User: How does this starting minibinder sit on its target, bacterial acyl-CoA thioesterase-1?

Target: MKTLLFFGDSLTAGYGLSSAQAYPSLIQEKLKEAGYEGYTVINAGISGDTTASGLYRVDRWLSAPIDVFVLALGANDGLRGIPARETSQNLQQIIDKVKHKHPDAQIILSGMEIPDIVPGRYAAEFRKLFRELAIKNNVAFVPFLLEGVAGMRHLNLPDGVHPNAEGQKMLARHTWAILEGVLKQLN

Starting binder: MSEENKKDIEWWEKLLEKHQKKLERAEKAKEENGGDEEVKKKYEKYISELKYQIKIQKLFLEKAKNQ

Here is the predicted structure of the unmutated complex.
Amino acid sequence: MKTLLFFGDSLTAGYGLSSAQAYPSLIQEKLKEAGYEGYTVINAGISGDTTASGLYRVDRWLSAPIDVFVLALGANDGLRGIPARETSQNLQQIIDKVKHKHPDAQIILSGMEIPDIVPGRYAAEFRKLFRELAIKNNVAFVPFLLEGVAGMRHLNLPDGVHPNAEGQKMLARHTWAILEGVLKQLN
Amino acid sequence: MSEENKKDIEWWEKLLEKHQKKLERAEKAKEENGGDEEVKKKYEKYISELKYQIKIQKLFLEKAKNQ
């Protein structure tokens, strides 16, 4: 039995949707279709979470077996304008805790972006922190979780902000593109 | 400006206006009904969600205007 833990925010939780429509559940379906028997997906998404709130709660999840840890936090940090260095430090601490408790676990870091219109250099610094962390820690990297979804009317709920069921399928595709390679390394 | 881009801007503007009106109504309702602690907490949660959605809607509106 192998465990994939999805640790994230509203994007992971599937805000406004059934649990079956959230992209971690869609990954469970992809695992079955691809012949990966004995894999279990756990959804540890909490709507509204920042990297700081994620860091506060992560230890509770690390006591159980974990084979793949999918880290998708930071979007709320960016929207709140939290300094990129603080976001980077919190993500580094989460990665460190996972590696310490589960040294054989594979880690996937999901990249986050904010619209380029934010004044100054913050948007660029924010975007870069995720790729830099993935390289520094030698972990798998999803370049931009919301690629093709952010700002698209037909892929978001009526609030224009949270992915709808079709938008969640896109998040699953982006994640699967990276996860498939990680799974081959585990087997 | 493309026809598709004009539609995007108009859509975000209307959505933002709707949510700003919802926020105004929610804040007023909270003041009028906030004597009950459970009711107050319910309004505070809803107001927080609206503010979050409005912030994102503003960002995408500005992005659309700059295309």

Expert: The structures and binding changes here are computed predictions, not observations. On the binder's first helix, Asp8 forms a salt bridge with target Arg153, while Trp11 and Trp12 cover a glycine-rich loop. On the second, Tyr52, Ile56, Leu59 and Phe60 meet a hydrophobic surface that includes target Leu79, Pro115 and Ile117. Each mutant is compared with the parent, the best design so far.

User: Binder Tyr52 hydrogen-bonds to target Asn76 and rests on Leu79, while binder Gln57 hydrogen-bonds to the target's Asp159 backbone. Could methionine in place of Tyr52, with lysine in place of Gln57, weaken the interaction?

Expert: Unlikely; it is predicted to strengthen, so this becomes the parent. The binder shifts, with Met52 nestling against target Leu79, Ile117 and Val118, and Lys57 only grazing Asp159 and Val161. Some contacts go, but binder Glu49 gains a salt bridge to target Arg80. Flexible methionine may suit the hydrophobic patch, though neither mutation can be credited alone.

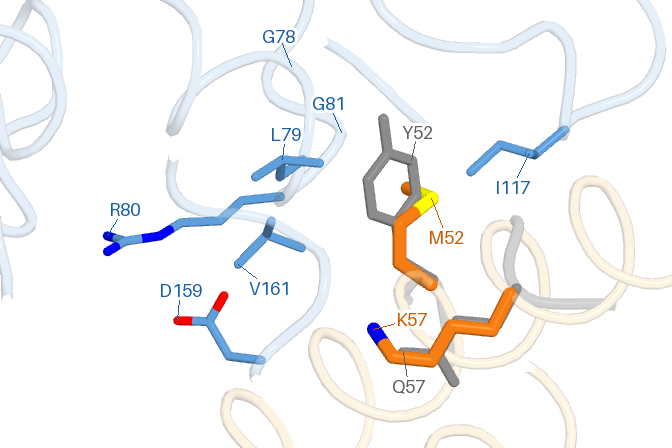
Methionine and lysine replace Tyr52 and Gln57 near target Leu79, Ile117 and Asp159, with the old binder overlaid on the new pose (old side chains gray, new orange, target blue). The close-ups each come from a single predicted structure, whose polar contacts are dashed; the text follows the consensus of the predictions, so the two can differ.

User: Binder Trp11 lies against target Arg153 and Gly160. Does glutamate in place of Trp11 make the binder less effective?

Expert: Yes, far less in the prediction, with no reliable bound arrangement. A negative charge near arginine apparently cannot substitute for an aromatic ring's packing.

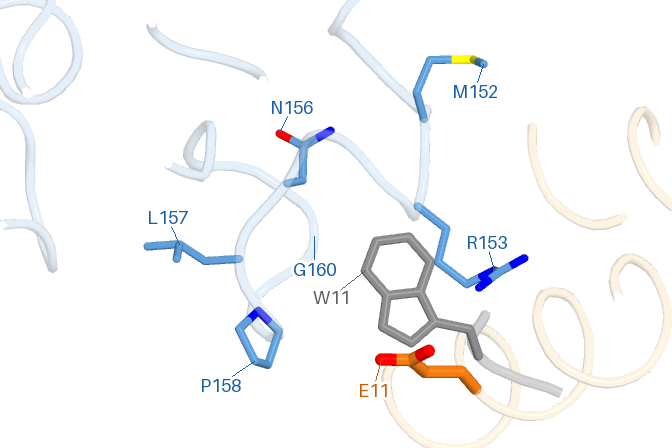
Glutamate in place of Trp11, overlaid on the parent's pose near target Arg153 and Gly160.

User: Binder Glu4 makes a salt bridge and a backbone hydrogen bond with target Arg153. What happens with phenylalanine in place of Glu4?

Expert: Predicted binding decreases. The ring only brushes Arg153, so losing the charge pairing is the likely cost.

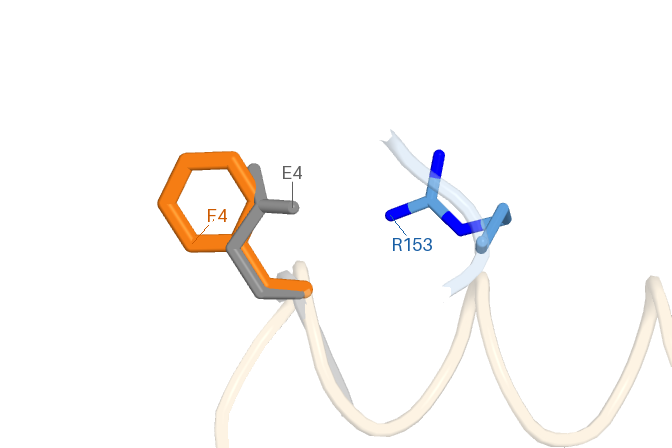
Phenylalanine in place of Glu4, beside target Arg153.

User: Say we put tyrosine in place of Lys7, which leans on target Arg153. Gain, loss or no real change?

Expert: A predicted loss. Tyrosine hardly reaches the arginine; lysine's flexible chain may lie along it more easily, despite their like charges.

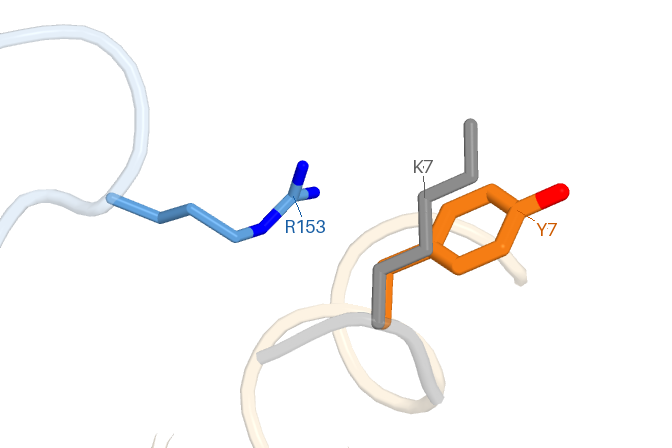
Tyrosine in place of Lys7, beside target Arg153.

User: Binder Leu15 contacts target Asp159, and binder Phe60 contacts target Pro115 and Gly151. Could valine in place of Leu15, with lysine in place of Phe60, weaken binding?

Expert: Yes, it is expected to weaken greatly, and the binder has no dependable placement. Putting a charge into a nonpolar contact is a plausible cause, but the two effects cannot be separated.

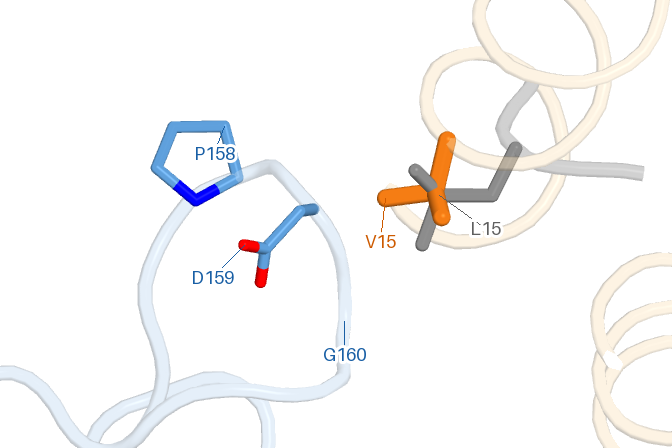
Valine in place of Leu15, near target Pro158, Asp159 and Gly160.

User: Binder Lys45 sits near the target's similarly charged Arg80. Does histidine in place of Lys45 make the binder less effective?

Expert: No, it is modelled as about equally effective. Histidine packs against Arg80 and hydrogen-bonds to it, yet these contacts bring no clear benefit. The parent keeps lysine.

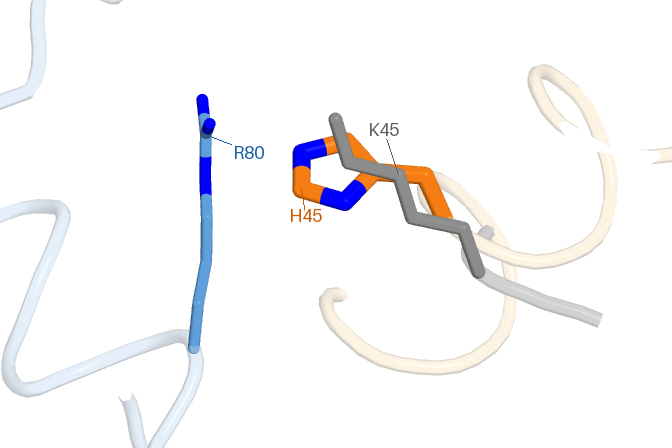
Histidine in place of Lys45, beside target Arg80.

User: Suppose I introduce isoleucine in place of Glu4 and tyrosine in place of Lys7, where both original residues touch target Arg153. What happens?

Expert: Predicted binding falls sharply, leaving no trustworthy pose. This fits the single mutants at these positions: disturbing both probably loosens the hold on Arg153 further.

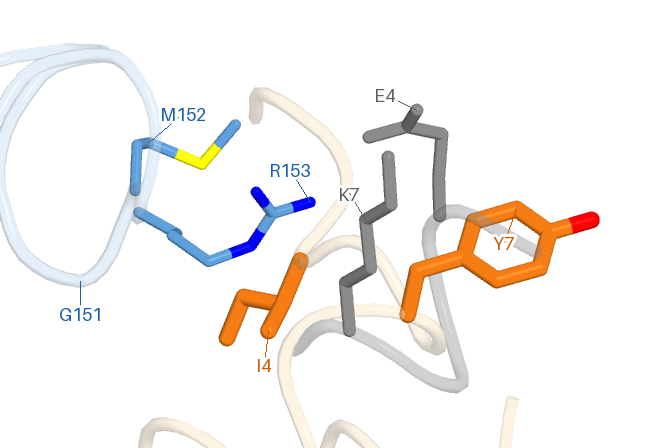
Isoleucine and tyrosine in place of Glu4 and Lys7, overlaid on the parent's pose near target Arg153.

User: Say we put phenylalanine in place of Trp11, the ring against target Arg153 and Gly160. Gain, loss or neither?

Expert: A computed gain, and Phe11 is carried forward. It keeps both contacts and adds target Pro158. The smaller ring may fit the loop better while preserving the nonpolar surface that glutamate lacks.

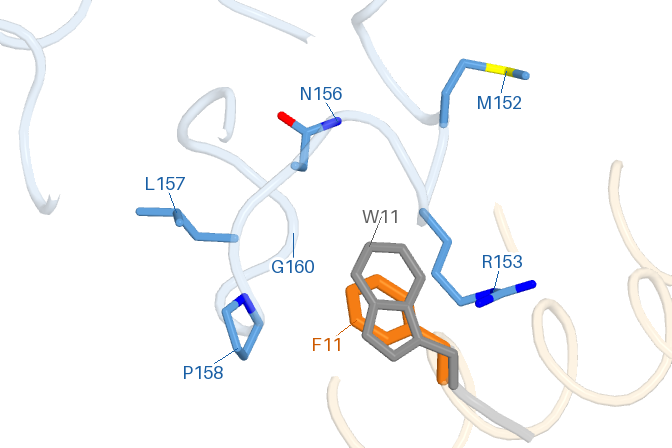
Phenylalanine in place of Trp11, near target Arg153, Pro158 and Gly160.

User: Could alanine in place of Leu15, which rests on target Asp159, weaken the interaction?

Expert: Unlikely; the prediction is stronger binding, making this the parent. Ala15 scarcely touches the target, but binder Phe11 gains target Leu157, and binder Gln53 gains target Leu79 and Val161. Binder Phe60 loses target Pro115. A small side chain here may let its neighbors settle closer.

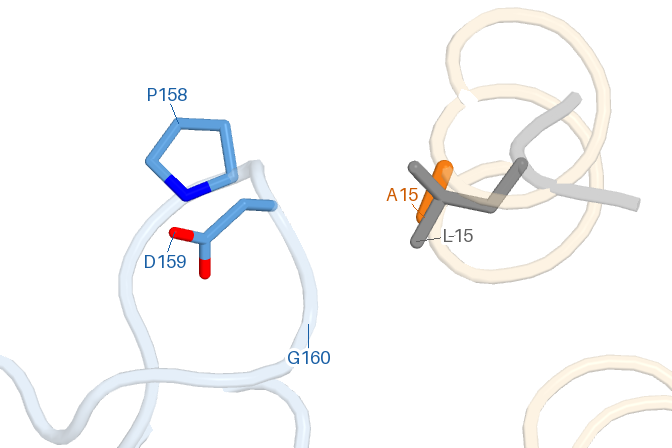
Alanine in place of Leu15, near target Pro158 and Asp159.

User: Binder Met52 now touches target Leu79 and Ile117. Does phenylalanine in place of Met52 make the binder less effective?

Expert: Yes, predicted binding is much weaker. The ring keeps Leu79 but trades Ile117 for Gly81, and binder Ile56 loses target Pro115 and Ile117. The rigid ring may disrupt packing more than new contacts farther along the helix can repay.

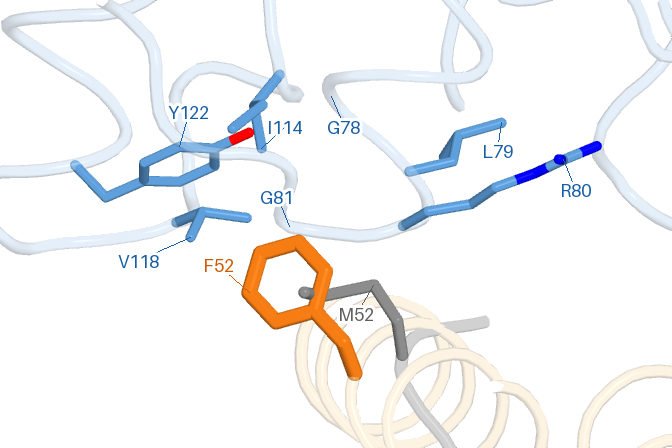
Phenylalanine in place of Met52, near target Leu79, Gly81 and Val118.

User: Binder Gln53 lies against target Leu79 and Val161. What happens with serine in place of Gln53?

Expert: Binding is expected to decrease. Serine just skims Val161 and is probably too short to fill the space.

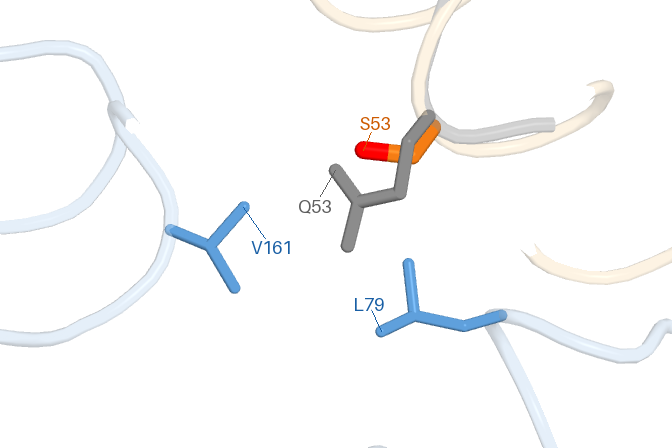
Serine in place of Gln53, near target Leu79 and Val161.

User: Say we use methionine in place of Phe60, which covers target Gly151. Gain, loss or no real change?

Expert: A predicted loss. Methionine also covers Gly151, so the contacts alone don't explain it. A flat ring may simply sit better on glycine's exposed backbone.

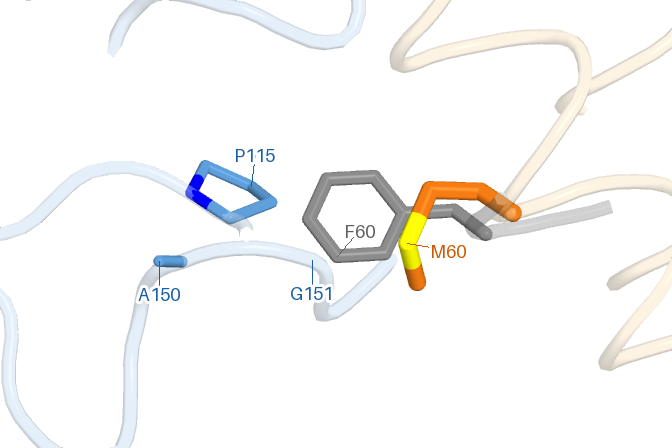
Methionine in place of Phe60, near target Pro115, Ala150 and Gly151.

User: Binder His19 lightly touches target Asp159 and Val161. Could phenylalanine in place of His19 weaken binding?

Expert: Unlikely; modelled binding strengthens, and Phe19 joins the parent. It packs against Asp159, although binder Gln53 loses target Val161. Fuller contact with the loop may account for the gain.

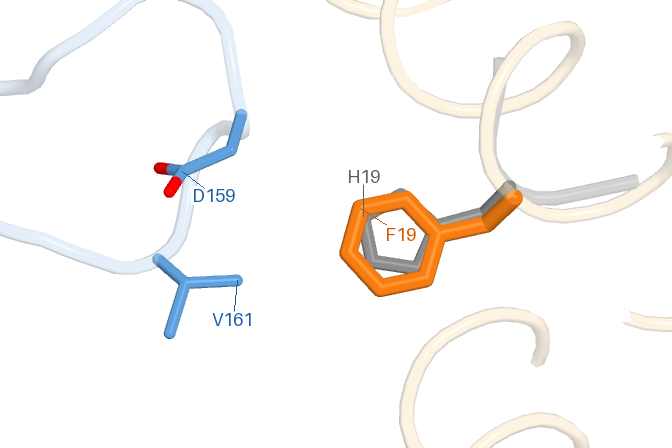
Phenylalanine in place of His19, near target Asp159 and Val161.

User: In this parent, Met52 contacts target Leu79, Ile117 and Val118. Does phenylalanine in place of Met52 make this binder less effective?

Expert: Yes, less effective by prediction. The ring reaches target Leu79, Ile114 and Val118, but binder positions 52, 55 and 56 all lose target Ile117, again suggesting that this contact matters.

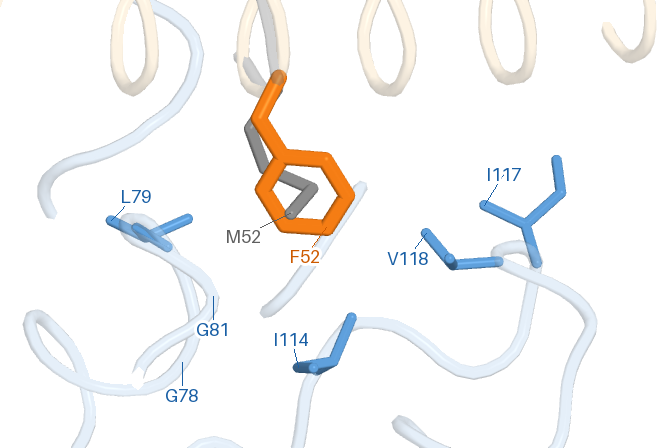
Phenylalanine in place of Met52, among target Leu79, Ile114, Ile117 and Val118.

User: Binder Lys40 has no lasting target contact, while Met52 holds that same patch. What happens with phenylalanine in place of each?

Expert: Computed binding decreases. Phe40 finds no steady partner either, and Phe52 packs as it does alone, with the same losses at target Ile117. Position 52 is therefore the likelier cause.

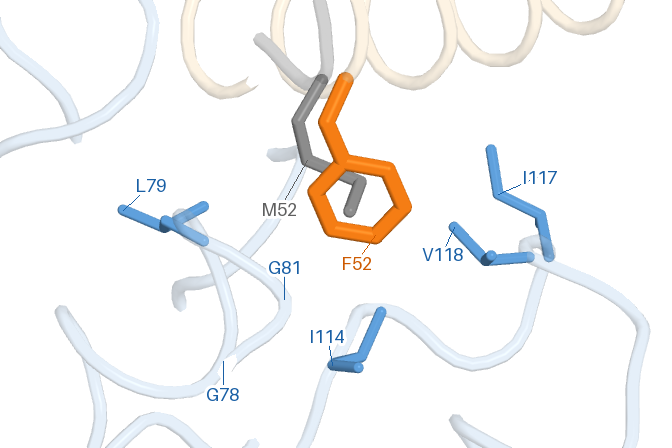
Phenylalanine in place of Met52 in the double mutant, near target Leu79, Ile114 and Ile117.

User: Which design comes out best overall?

Expert: The one carrying Phe11, Ala15, Phe19, Met52 and Lys57. It is predicted to bind far better than the start, with a confidently modelled interface.

Final binder: MSEENKKDIEFWEKALEKFQKKLERAEKAKEENGGDEEVKKKYEKYISELKMQIKIKKLFLEKAKNQ

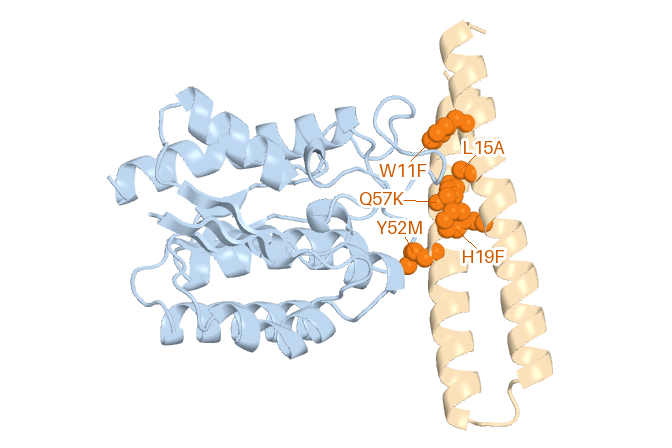
The final complex, with the target pale blue, the binder pale orange and side chains that differ from the start as orange spheres.

User: What does this target want from a binder?

Expert: The predictions favor surrounding target Arg153 with acidic binder residues at 4 and 8 and a flexible lysine at 7. Along the target loop from Gly151 to Gly160, they favor aromatic binder residues at 11, 12, 19 and 60, with phenylalanine over tryptophan at 11 and a small alanine at 15. In the final model, binder Lys57 also hydrogen-bonds to the target's Asp159 backbone, and binder Glu49 pairs with target Arg80.

The target's Leu79, Pro115, Ile117 and Val118 suit nonaromatic, hydrophobic side chains, supplied by binder Met52, Ile56 and Leu59. The predictions argue against phenylalanine at 52, shortening 53 to serine, giving up the rings at 11 or 60, and placing bulky rings at 4 or 7.